# Editing an antibody Fv against a Burkholderiaceae carrier domain-containing protein

The target was a carrier domain-containing protein from Burkholderiaceae: MTQHETLHADVAALVESVVLRLVRDDELLLETGLVDSVLAVEIVMGVEMQFGVRIPPTEIAEHLASVDALCAFIAANR

The starting antibody Fv, numbered sequentially along each chain, was: VH: QVQLVQSGAELKKPGSSVKVSCKASGYDFTEYVMNWVKQAPGQGLEWIGRILPGRGTTHYNQDFKDKATLTVDKSTNTAYMELSSLRSEDTAVYYCARLEPHGKIDWGQGTLVTVSS VL: DIQMTQSPSTLSASVGDRVTITCKASENIFIVLSWYQQKPGKAPKLLIYGASTLQTGVPSRFSGSGSGTDFTLTISSLQPDDFATYYCGQTLPYGMTFGQGTKVEVK

Structure prediction before any mutation:
């Protein structure tokens, strides 16, 4: 299993632990209402704690759009 | 409507194990986490852990990580909790519960496990 | 672990009284708090989730308020059916934790 596949699995697990259900990698999290403002804060805090990456507040909507988007951001900034 | 039907009461001896089942209906079992909660006689509620059936991933209360094992059988829409090395303090009603992010929850009817020497 | 502290542990009240139960979290849980009612021999029943959202079928005399660490369940006019034990609980990602319960009993 590659490091990218491991990162993707870890990011998906983080998001699923917050939303308490399965999510698909391309599922729209914010636009569908699956992730509201409270859950978004939980994901942002979890990302910082688990991956050491801080999401700028003005960029939350961009990077929490999906698991795929979040994973790309983490990969680029860690 | 969500229904969670648990297996019947169990009478066990110390040192043995027990496996409690929780059969789910009325929703997609693989999509939502299933929680397990302990309530000892006359006591409050204590979270044991949760499992996401679609991934098989688990998260345990630290106090129960050496006591409880959570599994699922996706083909029968059934979640299981196994308690090992039973002691008298494991005597309790055990609930399965389906939780949604806003704290919306559906409870099973509970399973009494009694551990007596 | 996020600890949930309820007060009071026991509350004696009469039908018609306004009842207030409080719940304090050991750290910020935003509005991720639920209130449950439980009667002997029964599973807990959800009353309120998201701190203030009333569950379908629950009478409007029940209300919840608060955010962050301090939360309140209010019963505006206690009815005979409301004598029970009440629990608060939080459901953030690290797992559920519950208050120790508040028994509301006949004065």
């Amino acid at each position: 299993m590659t490091q990218h596949e491991t990162l993707h699995a870890d990011v998906a697990a983080l998001v699923e632990s917050v939303v308490l259900r399965l999510v698909r990698d391309d599922e729209l999290l914010l636009e569908t209402g699956l992730v509201d403002s409270v859950l978004a804060v939980e994901i942002v805090m979890g990302v910082e704690m688990q991956f050491g990456v801080r999401i700028p507040p003005t960029e939350i909507a961009e990077h929490l759009a999906s698991v795929d988007a979040l994973c790309a951001f983490i990969a680029a900034n860690r | 409507q969500v229904q969670l039907v648990q297996s019947g009461a169990e009478l066990k001896k110390p040192g043995s194990s027990v496996k409690v089942s929780c059969k789910a209906s009325g929703y997609d079992f693989t999509e939502y986490v299933m929680n397990w909660v302990k309530q000892a006689p006359g006591q409050g509620l204590e979270w044991i852990g949760r499992i996401l059936p679609g991934r098989g991933t688990t998260h345990y209360n630290q106090d129960f990580k050496d006591k409880a094992t959570l599994t699922v059988d996706k083909s029968t829409n059934t979640a299981y909790m196994e308690l090992s090395s039973l002691r008298s303090e494991d005597t309790a009603v055990y609930y399965c519960a389906r939780l949604e992010p806003h704290g919306k929850i559906d409870w099973g009817q509970g399973t009494l496990v009694t551990v007596s020497s | 672990d996020i600890q949930m502290t309820q007060s009071p542990s026991t509350l004696s009240a009469s039908v018609g009284d306004r009842v207030t139960i409080t719940c304090k979290a050991s750290e910020n849980i935003f509005i991720v708090l639920s209130w449950y009612q439980q009667k002997p021999g029964k599973a807990p029943k959800l009353l309120i989730y998201g701190a203030s959202t009333l569950q379908t079928g629950v009478p409007s005399r029940f209300s919840g308020s608060g955010s962050g660490t301090d939360f309140t369940l209010t019963i505006s006019s206690l009815q005979p059916d409301d004598f029970a034990t009440y629990y608060c609980g939080q459901t953030l990602p690290y797992g559920m934790t519950f208050g120790q319960g508040t028994k509301v009993e006949v004065k």

All structures and binding outcomes here came from computational prediction, not measurement.

## The heavy chain and the L20–L22 loop

The first step was heavy-chain Y32->D, at a CDR-H1 tyrosine that packed against target R21. In the model, it appeared to impair binding severely. No reliable pose emerged. Although aspartate might seem a natural partner for arginine, the site probably needed the broad face of a ring.

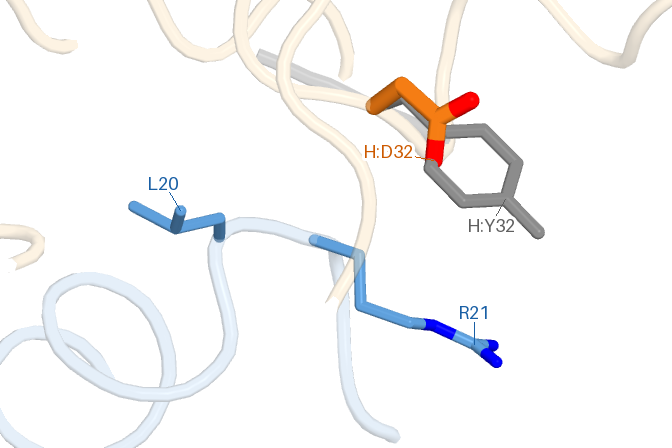
Heavy-chain Y32->D is overlaid on the earlier design's pose near target L20 and R21, with the old side chain gray, the new one orange and target residues blue. Only one of the repeated predictions is pictured each time, with dashes for its possible hydrogen bonds; the text goes by what most predictions agree on, which may be fewer bonds.

The next step combined heavy-chain Y32->W, at the same R21 contact, with light-chain Y94->R, whose tyrosine lay against target M49. The predicted effect on binding was favorable, and this variant became the incumbent, the best design so far. W32 still packed on R21, while R94 found no stable partner and heavy-chain R55 lost its hydrogen bond to the target V23 backbone. The larger ring may have covered the arginine better, but neither edit could be credited alone.

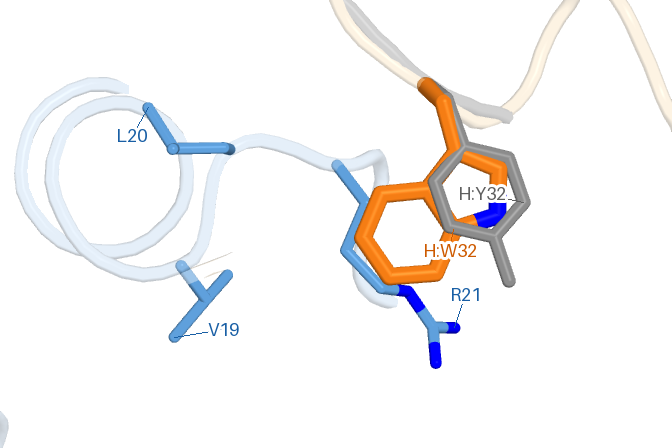
Heavy-chain Y32->W is shown with target V19, L20 and R21.

Heavy-chain R50->T and G54->K followed in CDR-H2, where R50 rested on target L20 and G54 grazed L22. In this variant, the predicted interaction was greatly weakened. K54 packed on L22, but T50 made no lasting contact. Threonine was probably too short to reach L20, and replacing glycine may also have strained the binder's loop.

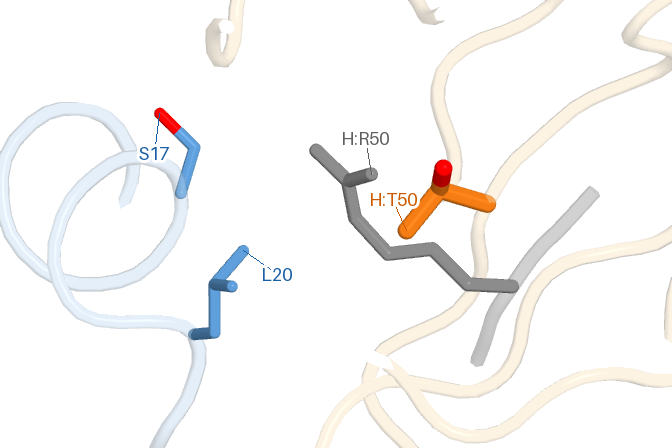
Heavy-chain R50->T is shown with target S17 and L20.

Heavy-chain V33->N and P101->K came next. V33 packed on target L20 and shared a backbone hydrogen bond with it, while P101 in CDR-H3 lay against V19 and L39. According to the prediction, the pair probably left the binder holding the target far less tightly. The complex could not be modeled with confidence. Both edits put polar groups against hydrophobic side chains, so either could have been responsible.

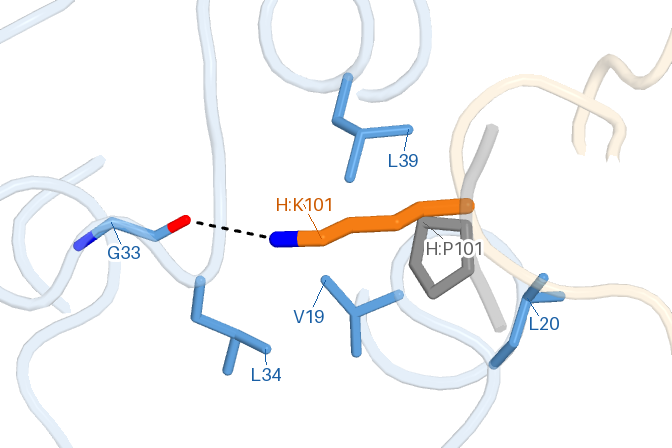
Heavy-chain P101->K is shown with target V19, L20, G33, L34 and L39.

Heavy-chain L52->W replaced a leucine that touched target E16, R21 and L22. It was predicted to come out behind the incumbent. The tryptophan kept R21 and reached S17, but gave up E16 and L22. Leucine apparently fitted this junction of helix and loop better than a bulky, rigid ring did.

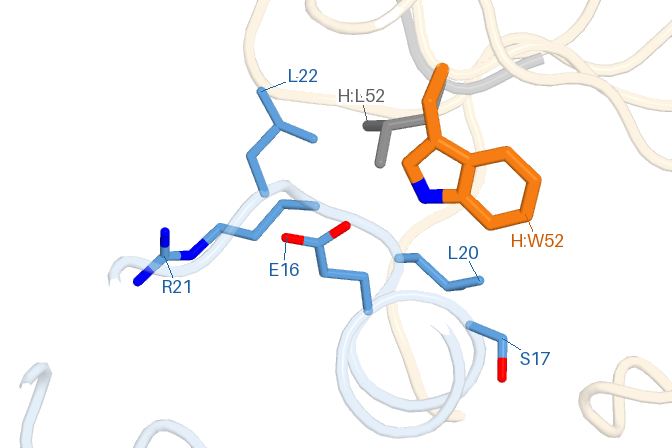
Heavy-chain L52->W is shown with target E16, S17, L20, R21 and L22.

Heavy-chain L52->F altered the same leucine, together with G54->L at the glycine bordering target L22. With both edits, the binder was expected to bind much worse. No dependable pose was obtained. Crowding was a plausible cause, consistent with the tryptophan result, although the two edits could not be separated.

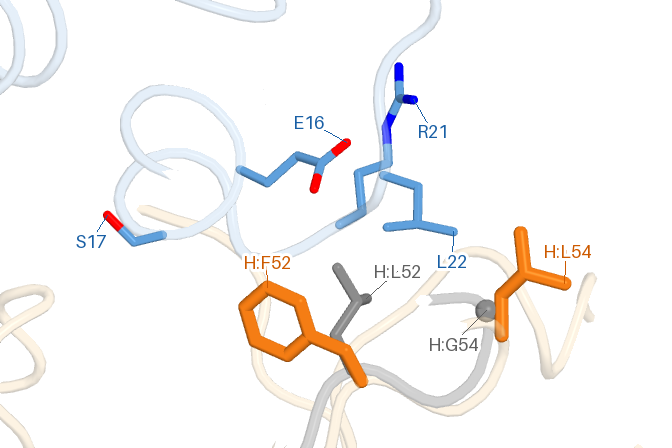
Heavy-chain L52->F and G54->L are shown with target E16, S17, R21 and L22.

Heavy-chain E31->V was then paired with light-chain V32->T. In the incumbent, E31 formed a backbone hydrogen bond with target L22 but no longer made the starting design's salt bridges to R21 and R24. Light-chain V32 only brushed target V38. The modeled pair appeared to enhance binding, and both edits were carried forward. V31 kept the backbone bond and added packing on R21, while T32 remained marginal. Nonpolar contact with the arginine's carbon stem may have helped, though the valine was never tested alone.

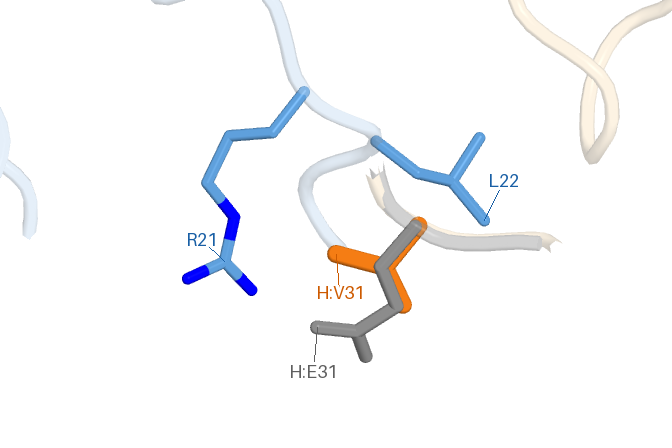
Heavy-chain E31->V is shown with target R21 and L22.

## CDR-L3 and the V38–E42 helix

Light-chain P93->R changed a proline that packed on target S17 and V18. Its computed effect on binding was favorable, and the variant became the incumbent. R93 formed a salt bridge with target E42, while light-chain F30 gained packing on V41 and L92 on E42. The long, positive side chain probably complemented the glutamate and helped seat its neighbors against the helix.

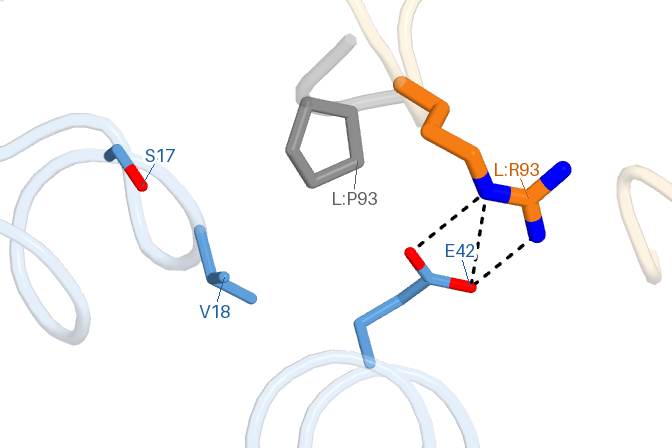
Light-chain P93->R is shown with target S17, V18 and E42.

The following step joined light-chain L92->Y, at the leucine against target E42, with heavy-chain G54->V beside target L22. The modeled interaction was greatly weakened. Y92 still packed on E42, V54 met L22, and light-chain F30 and I31 gained contacts with target M45 and V38, respectively. However, the R93 salt bridge disappeared, as did the packing of heavy-chain V31 on R21 and L52 on E16. The added bulk may have shifted the target away from more useful contacts.

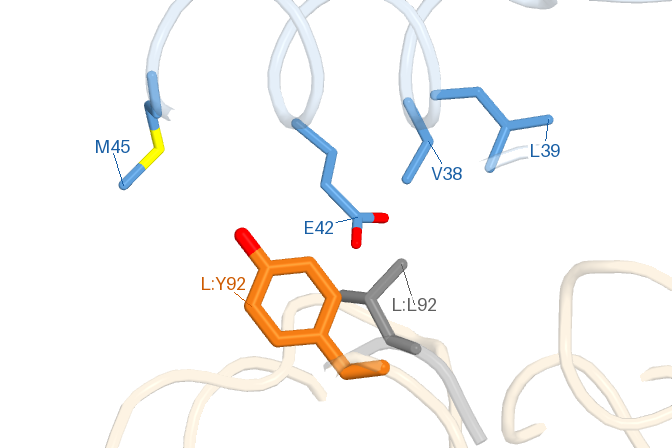
Light-chain L92->Y is shown with target V38, L39, E42 and M45.

Light-chain T91->L replaced a threonine that scarcely reached target L20. The prediction was that the binder probably held the target far less tightly. L91 was equally peripheral, and light-chain F30 gained packing on target E42 and M45. These contacts did not explain the loss; the larger side chain may have disturbed the antibody's own loop packing.

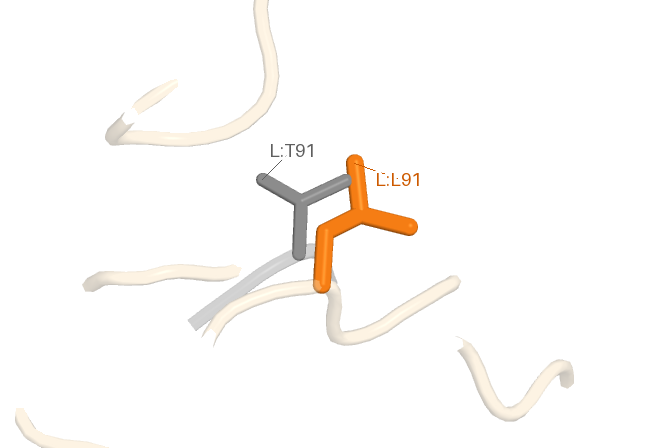
Light-chain T91->L is shown, with no target residue near enough to be drawn.

## Central contacts and their neighbors

Heavy-chain E100->K and light-chain F30->L were made together. E100 lay at the fringe of target L20, and F30 in CDR-L1 covered V38 and V41. The variant was predicted to fall far behind the incumbent. Neither new residue held a steady contact with the target. Leucine probably could not span the two valines as the ring had, though the charge reversal may also have contributed.

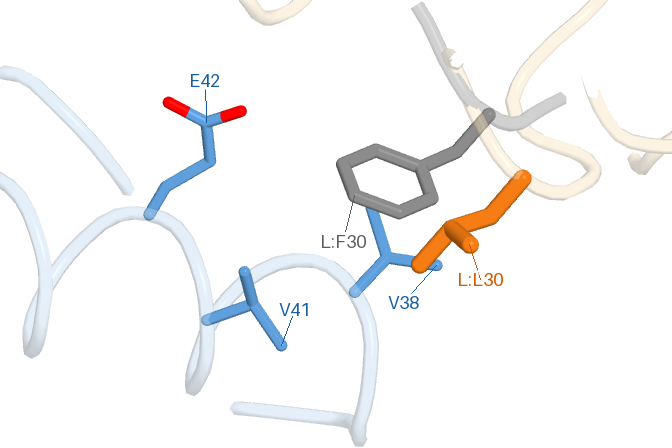
Light-chain F30->L is shown with target V38, V41 and E42.

Light-chain L92->P returned to the leucine packed against target E42. With this edit, the binder was expected to bind worse. Proline hardly touched E42, although R93 picked up packing on target V18. The short ring probably lacked leucine's reach, and it may have constrained CDR-L3 unfavorably.

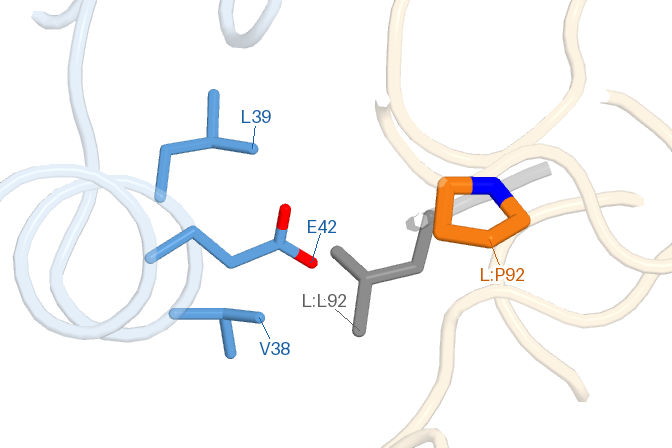
Light-chain L92->P is shown with target V38, L39 and E42.

Heavy-chain G54->M and E100->L changed two residues in glancing contact with target L22 and L20, respectively. The modeled pair appeared to impair binding severely. M54 packed on L22, while L100 stayed marginal. Heavy-chain V31 traded its packing on R21 for L22, and L52 lost E16. The same two contacts had vanished in the variant carrying G54->V, suggesting that a side chain at position 54 displaced its neighbors.

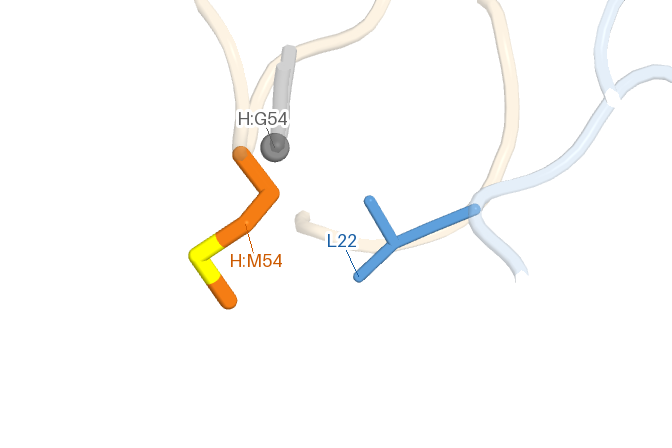
Heavy-chain G54->M is shown with target L22.

Heavy-chain R55->L was combined with light-chain L92->W. R55 formed a salt bridge with target E16 and packed on L22, while L92 rested on E42. The predicted effect on binding was unfavorable. L55 kept only L22, and W92 spread across V38, V41 and E42. Light-chain R93 exchanged its salt bridge to E42 for a hydrogen bond involving the backbone. The broader packing apparently did not compensate for losing both charge pairs.

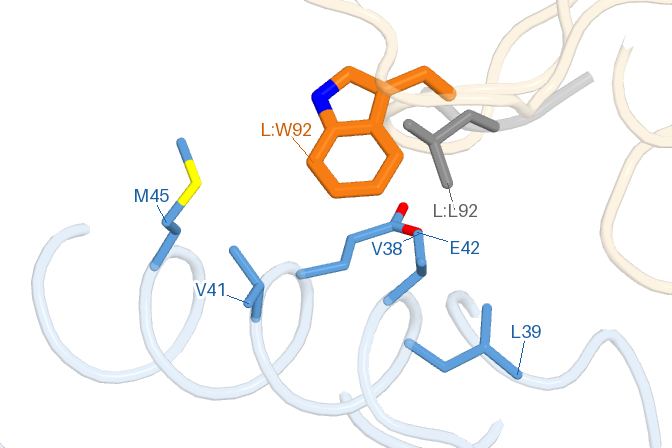
Light-chain L92->W is shown with target V38, L39, V41, E42 and M45.

Light-chain T91->D revisited the threonine at the edge of target L20. The predicted interaction was essentially preserved, and the incumbent stayed in place. D91 still made little contact, while heavy-chain P101 gained packing on L20. Taken with the leucine result, this suggested that the position tolerated a small polar residue better than a larger hydrophobic one.

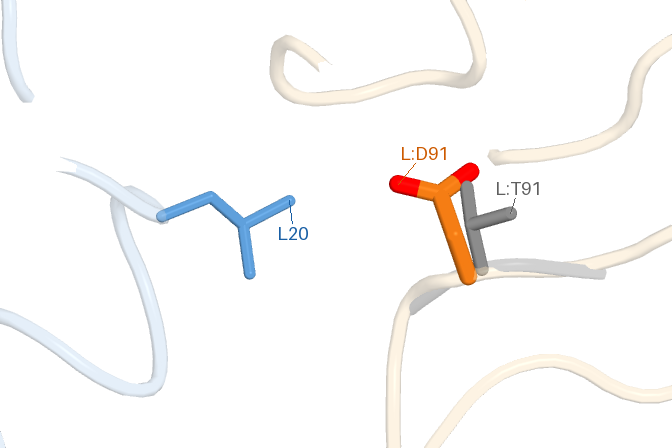
Light-chain T91->D is shown with target L20.

## What the target favored

The best design carried heavy-chain E31->V and Y32->W with light-chain V32->T, P93->R and Y94->R. It had a confidently modeled interface and was predicted to bind far better than the start.

Its sequence was: VH: QVQLVQSGAELKKPGSSVKVSCKASGYDFTVWVMNWVKQAPGQGLEWIGRILPGRGTTHYNQDFKDKATLTVDKSTNTAYMELSSLRSEDTAVYYCARLEPHGKIDWGQGTLVTVSS VL: DIQMTQSPSTLSASVGDRVTITCKASENIFITLSWYQQKPGKAPKLLIYGASTLQTGVPSRFSGSGSGTDFTLTISSLQPDDFATYYCGQTLRRGMTFGQGTKVEVK

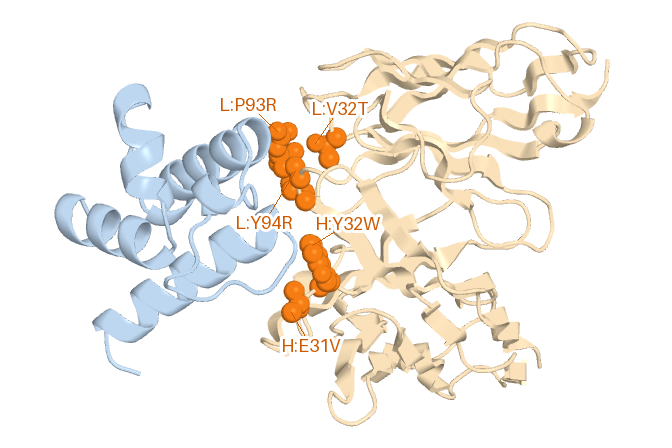
The final complex is shown with the target pale blue, the binder pale orange and side chains that differ from the start as orange spheres.

The predictions favored a close, largely nonpolar fit around the target's L20–L22 loop. Heavy-chain V31 and an aromatic residue at position 32 covered R21, V33 and L99 packed on L20, and the backbones of V31 and V33 hydrogen-bonded to the loop. Leucine suited heavy-chain position 52, and P101 lay against target V19 and L39. Target V38 and V41 were covered by the ring of light-chain F30, while heavy-chain H102, never varied, touched V38 and hydrogen-bonded to D36.

The models also favored an arginine opposite each of two target glutamates: heavy-chain R55 at E16 and light-chain R93 at E42, with leucine at light-chain position 92 alongside.

They disfavored aspartate at heavy-chain position 32, aromatic bulk at heavy-chain 52, leucine at light-chain 91 and proline at light-chain 92. Evidence from paired edits was less certain, but argued for keeping heavy-chain R50, G54 and E100 and for avoiding polar replacements at V33 and P101. Extra packing was generally not predicted to pay when it came at the cost of these established contacts.